An arginine on a loop of the UPF0301 protein XCC2748, from Xanthomonas campestris pv. campestris, stood out in this site, offering a binder a positive charge, hydrogen bond donors and a long aliphatic stem. All structures and binding outcomes described here were computed, not measured.

Target sequence: MSVLPTPLANQLLIALPALSDPTFSRSVALICQHDENGAMGVLVNRPSEYTLGEVLSQMGIDTSDERLREQPVLSGGPVHPERGFVIHDDARAWDSSLEVGQGVYLTTSRDILEAMAAGDGPRNALVALGCAGWGAGQLEFELGENSWLTAPSDANVLFDTALEDRWQTAAGRIGVDLFRLTDYSGHA

Starting binder, a 75-residue minibinder: SAPGVEILLAEEDEGVIRLLLRAEEPDLELIEEAVEEFNRENGIDDPVVDIQQRLQDPNIARVTIFAGGDIVLRR

Predicted structure:
Amino acid sequence: MSVLPTPLANQLLIALPALSDPTFSRSVALICQHDENGAMGVLVNRPSEYTLGEVLSQMGIDTSDERLREQPVLSGGPVHPERGFVIHDDARAWDSSLEVGQGVYLTTSRDILEAMAAGDGPRNALVALGCAGWGAGQLEFELGENSWLTAPSDANVLFDTALEDRWQTAAGRIGVDLFRLTDYSGHA
Amino acid sequence: SAPGVEILLAEEDEGVIRLLLRAEEPDLELIEEAVEEFNRENGIDDPVVDIQQRLQDPNIARVTIFAGGDIVLRR
Repeated sequence: MSVLPTPLANQLLIALPALSDPTFSRSVALICQHDENGAMGVLVNRPSEYTLGEVLSQMGIDTSDERLREQPVLSGGPVHPERGFVIHDDARAWDSSLEVGQGVYLTTSRDILEAMAAGDGPRNALVALGCAGWGAGQLEFELGENSWLTAPSDANVLFDTALEDRWQTAAGRIGVDLFRLTDYSGHA
Repeated sequence: SAPGVEILLAEEDEGVIRLLLRAEEPDLELIEEAVEEFNRENGIDDPVVDIQQRLQDPNIARVTIFAGGDIVLRR
């Protein structure tokens, strides 16, 4: 049906257990842009092989903050896997920044990393390498195939929940127990 | 402006440029070349670019250019 897409920017997509694509199975994505031409998002529960200290070092950004250096960097998806995407809550005018919605921002410029290294970064931030994309009509199709649940973004899920717990925690915020869905999918 | 591609809309906010393009042919390579020319003409060096063509009218593409997208790792 040729219906304009319901805007899903600043929503979480929560992979339903039946989604078996290795890239997206058991994932949580924050949708950063969505319109009739497609969507872009960042996976928020996939670890990468990098710490933030390694990213800062490669970019020539010095810091004495050991806790910052040990912060995990996420694998945000298969698109632009060498590019950094910072999801955060700071409305400051960063050099390249997109408002995702309701106090959530996506910044791609190094000035935010420099601020973090200097102890002047956002209150909450996560750093990802790469992003995920959906072509025109694709996200809507996947929603119709029951590949994803949608939920409003949630600062606790994004910033205060361990990576391995984000999938079930996000679903729990909208009253869904993903483990019970897994049990029932086998009974056709 | 690149030959065979028309900019229908251009917006910029905080270093993120959003273009809506119409190409004479539904050719992603043509659209990519137009974006490269746009970036060159505007002094935008090595940005992060997202290009999405419309499903039912692939002559139309939305382009998002993160002009200050300079968080880059060597692999």

That arginine, target R83, formed a salt bridge with binder D46 and lay against binder V48 and V72. Binder F66, I71 and L73 covered largely hydrophobic surface, while binder R54, R62 and T64 met the target's polar E36, D35 and Q33. Each round changed the best binder so far, which served as the reference.

Round 1 changed E to N at position 14 and R to M at position 18, which raised predicted affinity. Binder N14 kept the backbone hydrogen bond to target S97, position 18 still only grazed target Q33 and L98, and binder V16 gained contact with that leucine. Shedding charges at this edge may have helped, though neither change was isolated. This became the reference.

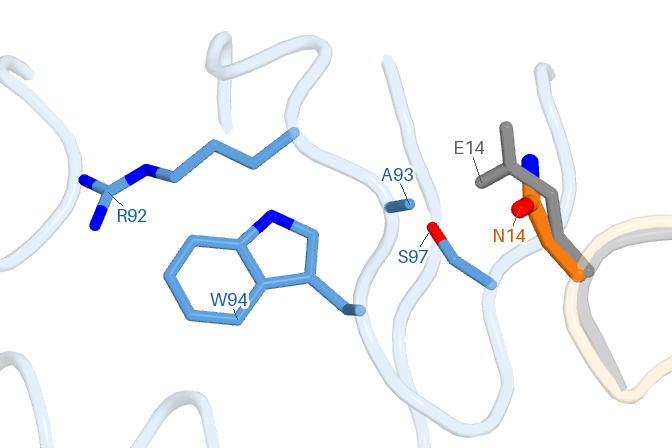
E to N at position 14, with the old side chain gray, the new one orange and target R92, A93, W94 and S97 blue. Throughout, dashed lines are the polar contacts of just the one model drawn; the discussion ignores those that don't recur across predictions.

With V to H at position 16 and L to M at position 55, the round 2 variant was predicted to engage the target far less strongly than the reference. Binder H16 added hydrogen bonds along target S96 to L98, where valine had simply packed, and binder M55 bonded to target A136 through the backbone. Binder V48 lost target F85. Perhaps the new bonds did not repay the cost of desolvating histidine.

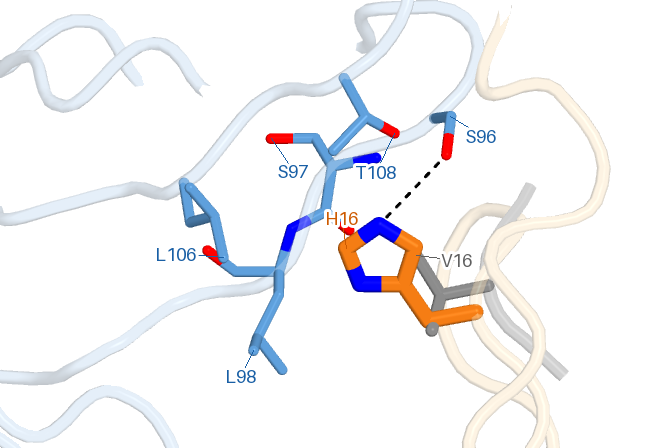
V to H at position 16, beside target S96, S97 and L98.

In round 3, the predicted consequence of P to H at position 47 and V to D at position 48 was greatly weakened binding. Position 47 stayed peripheral. Binder D48 formed a salt bridge with target R83 but gave up valine's contact with target F85, and binder D46 lost its own bridge. The likely net effect was one ion pair exchanged for another, with less hydrophobic cover.

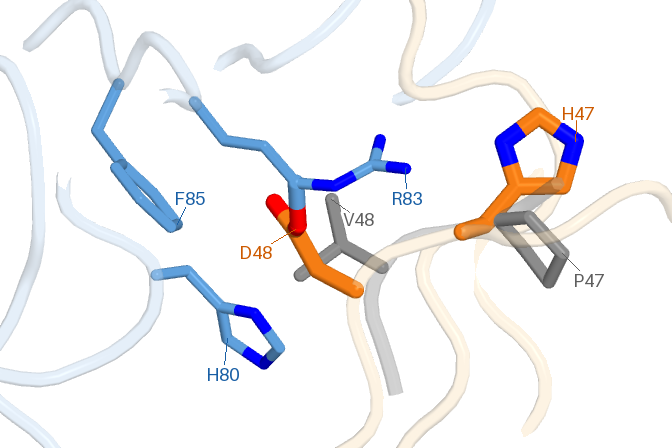
V to D at position 48 and P to H at position 47, with target H80, R83 and F85.

In round 4, N to Y at position 14 and L to I at position 73 made for an essentially unchanged binder in the prediction. Binder Y14 reached target A93, and both positions kept their backbone bonds. Isoleucine met target Y50, V55, Q58 and L129 as leucine had, suggesting that either shape fitted. The reference stood.

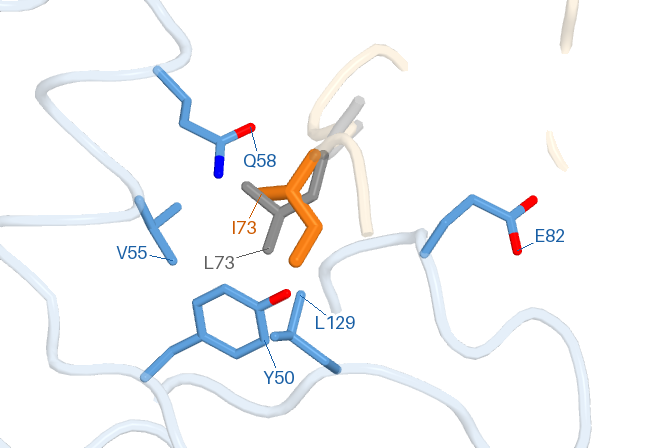
L to I at position 73, among target Y50, V55, Q58, E82 and L129.

Round 5, L to V at position 55 and T to Y at position 64, was flagged for a large predicted affinity loss. Binder V55 traded packing against target A136 for a backbone bond and touched target G135 and Q138. Binder Y64 still hydrogen bonded to target Q33. Tyrosine's bulk was a possible cause, but the contacts did not explain the loss.

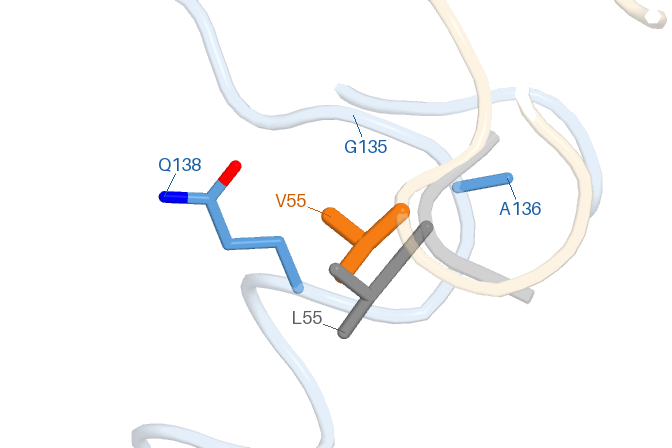
L to V at position 55 near target G135, A136 and Q138, with the old binder laid onto the new pose.

Round 6 changed M to L at position 18 and L to W at position 55, which left predicted affinity about the same. Binder L18 remained marginal, and binder W55 extended from target A136 to G137, while binder F66 lost target L98. The large ring apparently bought little, and neither change was kept.

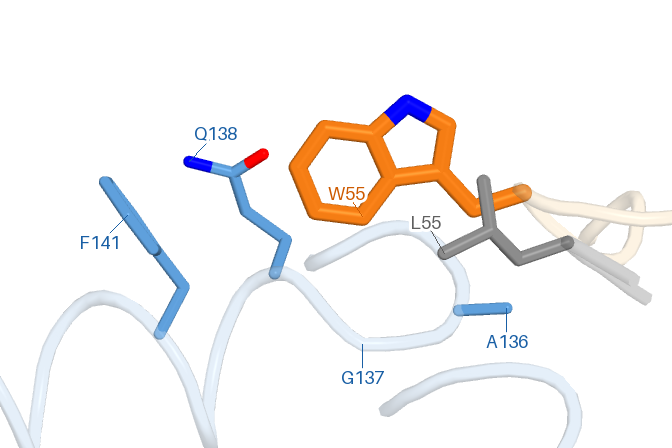
L to W at position 55, with target A136, G137, Q138 and F141.

With M to L at position 18 and Q to Y at position 52, the round 7 variant was predicted to bind about as strongly as the reference, which stayed. Binder L18 again contributed little contact. Binder Y52 kept target N37, added G38 and hydrogen bonded to the A39 backbone, gains perhaps offset by packing lost at binder V16, L55 and T64.

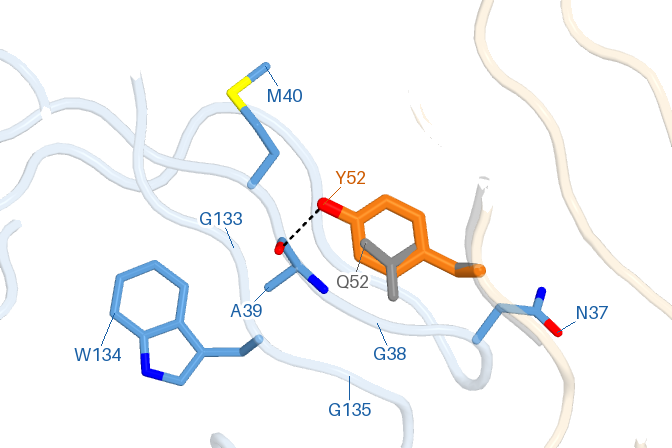
Q to Y at position 52, beside target N37, G38 and A39.

In round 8, N to H at position 14 and P to W at position 47 resulted in much weaker modelled binding. Position 14 kept its backbone bond, and the backbone of binder W47 bonded to target R83, but binder V16 lost target S97 and L98. Removing proline may have loosened its loop, although the changes could not be separated.

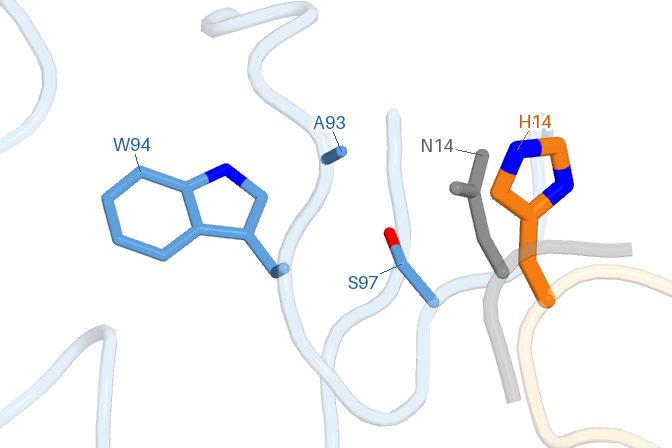
N to H at position 14, near target A93, W94 and S97.

In round 9, N to G at position 14 and E to R at position 32 made for a binder predicted to match the reference, and were not kept. Helical position 32 had no steady target contact either way. Even glycine held the bond to target S97, suggesting that position 14 worked mainly through its backbone.

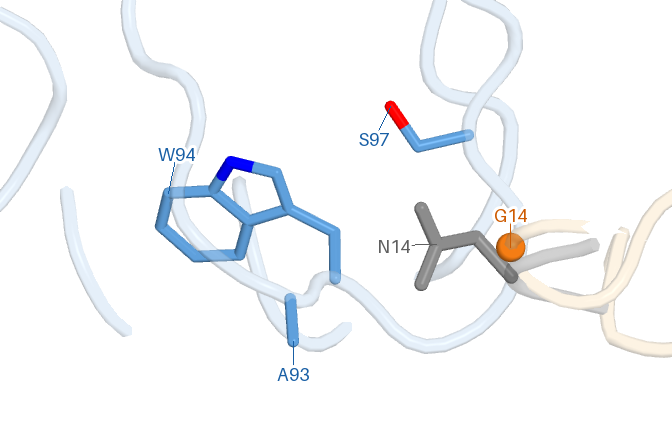
N to G at position 14, near target A93, W94 and S97.

Round 10, G to D at position 69 and D to Q at position 70, registered a slight predicted affinity gain. Position 69 left target R83 and took over position 70's contact with target R110, adding a backbone bond there. Binder Q70 hydrogen bonded to target S96 and T108, and binder F66 and G68 also reached that serine. The loop seemed a little better seated, and this became the reference.

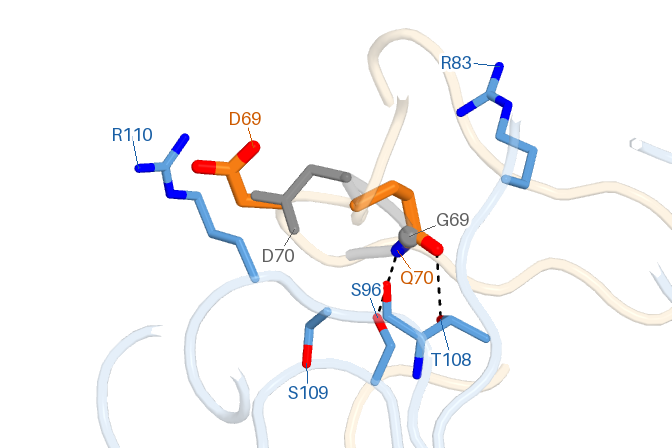
G to D at position 69 and D to Q at position 70, with target R83, S96, T108 and R110.

Round 11 changed M to K at position 18 and Q to K at position 52, which raised predicted affinity. Binder K18 only brushed the target, while binder K52 extended from target N37 to G38. Binder V16 and T64 regained packing, and the backbone of binder A67 bonded to target S96. Lysine may have suited the acidic neighborhood of target D35 and E36, though neither lysine formed a salt bridge. Both were carried forward.

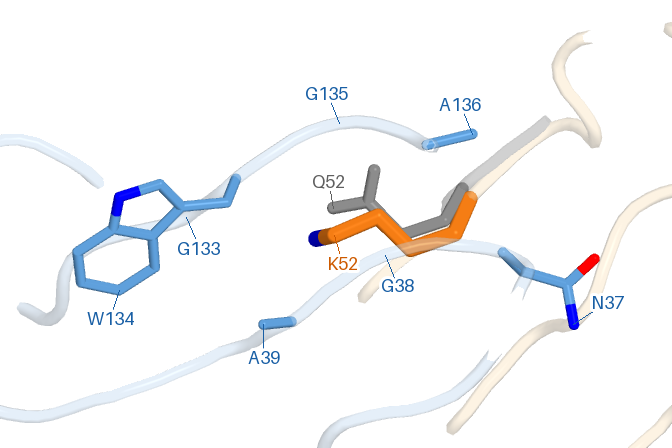
Q to K at position 52, with target N37 to A39 and G133 to A136.

With D to K at position 13 and A to V at position 61, the round 12 variant was expected to bind about as well as the reference, which stayed. Binder K13 skimmed target E99 as well as S97, and position 61 still made no steady contact. Both were probably too peripheral to matter.

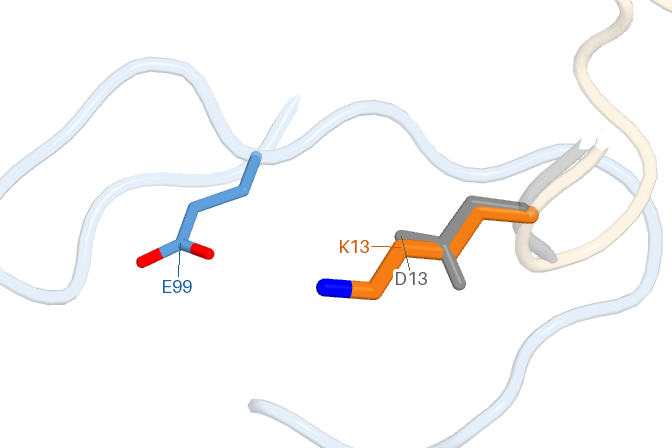
D to K at position 13, near target E99.

In round 13, the predicted consequence of Q to W at position 53 and L to Y at position 73 was greatly weakened binding. The binder could not be placed reliably, so there were no new contacts to read. Tyrosine's hydroxyl may have suited leucine's largely hydrophobic pocket poorly, but tryptophan at the previously marginal position 53 could also have been responsible.

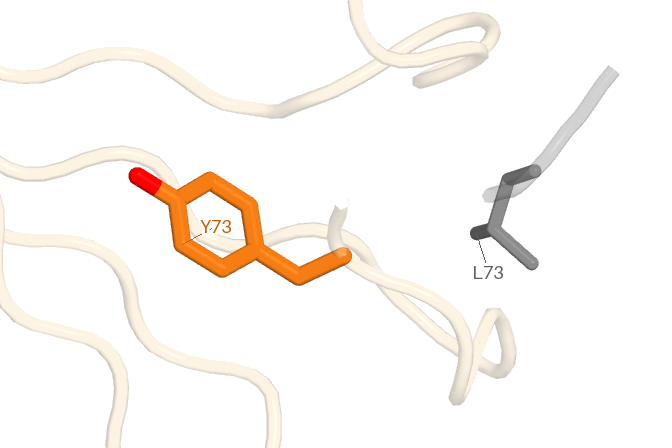
L to Y at position 73, with the old binder laid onto the new pose and no target residue near enough to draw.

In round 14, R to V at position 54 and L to I at position 73 made for a worse predicted binder. Binder V54 rested against target N37, without arginine's hydrogen bond to it or salt bridge to target E36. Isoleucine kept the pocket contacts and had been tolerated in round 4, so the lost arginine was the likelier cause.

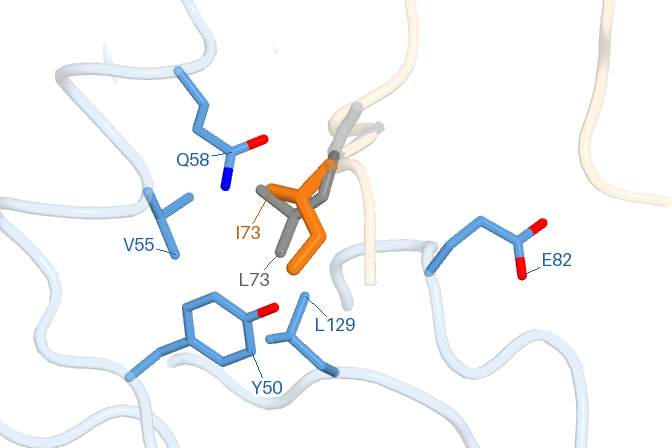
L to I at position 73, surrounded by target Y50, V55, Q58, E82 and L129.

Round 15, K to I at position 52 and T to L at position 64, was flagged for a large predicted affinity loss. Binder I52 left target N37 and G38 for G135. Binder L64 touched target M40 but lacked threonine's hydrogen bond to target Q33. Aliphatic side chains seemed a poor match for this polar stretch.

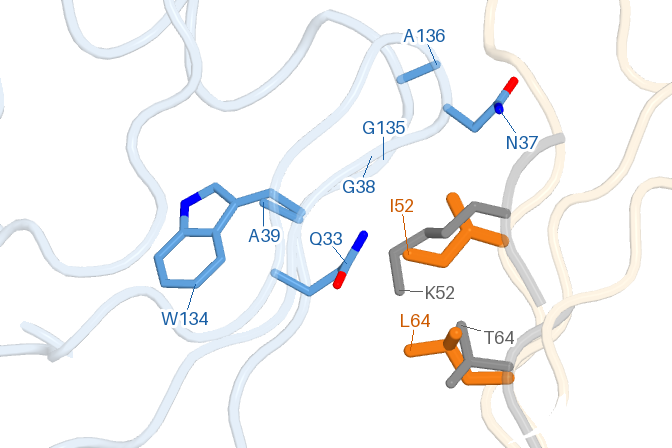
K to I at position 52 and T to L at position 64, with target Q33, N37, G38 and G135.

Round 16 changed K to R at position 18 and L to K at position 55, which kept predicted affinity roughly level. Position 18 still hardly reached target Q33 and L98, while binder K55 sat more closely against target A136. Both positions appeared to accept a long charged side chain, and the reference stood.

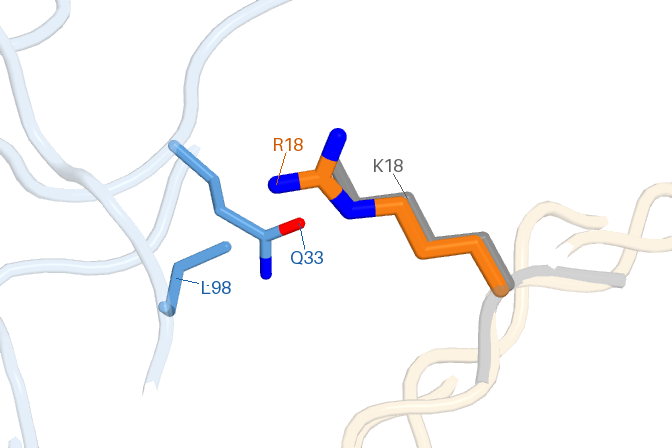
K to R at position 18, near target Q33 and L98.

With K to H at position 52 and L to F at position 73, the round 17 variant was modelled to bind about as strongly as the reference, and was not kept. Binder H52 retained lysine's contacts and bonded to the backbone of target W134. Binder F73 retained leucine's and added target E54, so the pocket apparently had room for a ring.

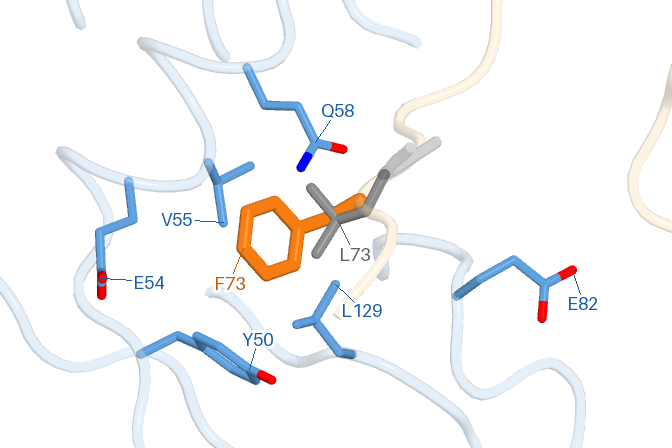
L to F at position 73, among target Y50, E54, V55, Q58 and L129.

In round 18, K to R at position 52 and Q to R at position 53 resulted in weaker predicted binding. Binder R52 gained a salt bridge with target D35, and position 53 stayed marginal, but binder R54 traded its hydrogen bond to target N37 for a backbone one, and binder A67 lost its bond to target S96. Three consecutive arginines may have repelled one another.

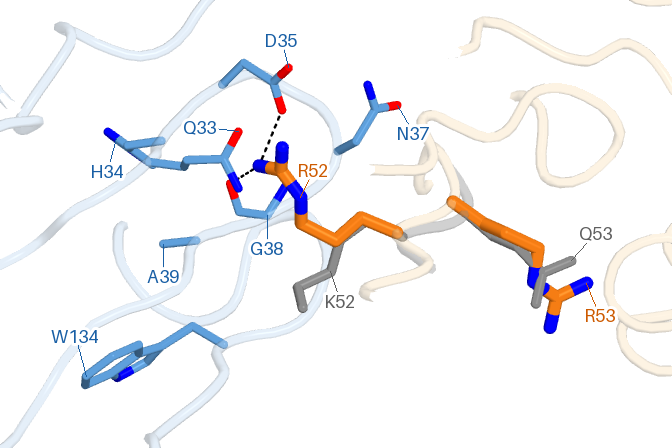
K to R at position 52 and Q to R at position 53, with target D35, N37, G38 and A39.

The best design came from round 11 and was predicted to bind far better than the start. It carried N14, K18, K52, D69 and Q70.

Final sequence: SAPGVEILLAEEDNGVIKLLLRAEEPDLELIEEAVEEFNRENGIDDPVVDIKQRLQDPNIARVTIFAGDQIVLRR

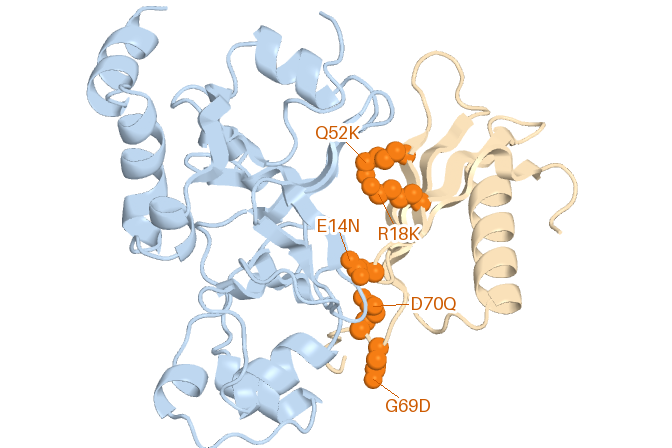
The whole final complex, with the target pale blue, the binder pale orange and side chains that differ from the start as orange spheres.

The predictions favored a binder with hydrophobic V16 against target L98, V48 against target R83 and F85, and F66, I71 and L73 on the largely nonpolar surface, the last two also held by backbone bonds. Position 73 accepted isoleucine or phenylalanine too. Around these they favored polar pairings: binder D46 with target R83, binder R54 with target E36, binder R62 with target D35, and the small hydroxyl side chain of binder T64 with target Q33. Binder D69 and Q70 together helped slightly, and lysines at 18 and 52 together helped more plainly, while positions 14, 18 and 55 tolerated varied side chains.

Because changes came in pairs, the cautions remained inferences. The predictions disfavored variants that put histidine at 16 or aspartate at 48, replaced binder P47, R54 or T64, placed arginines at both 52 and 53, or combined tryptophan at 53 with tyrosine at 73.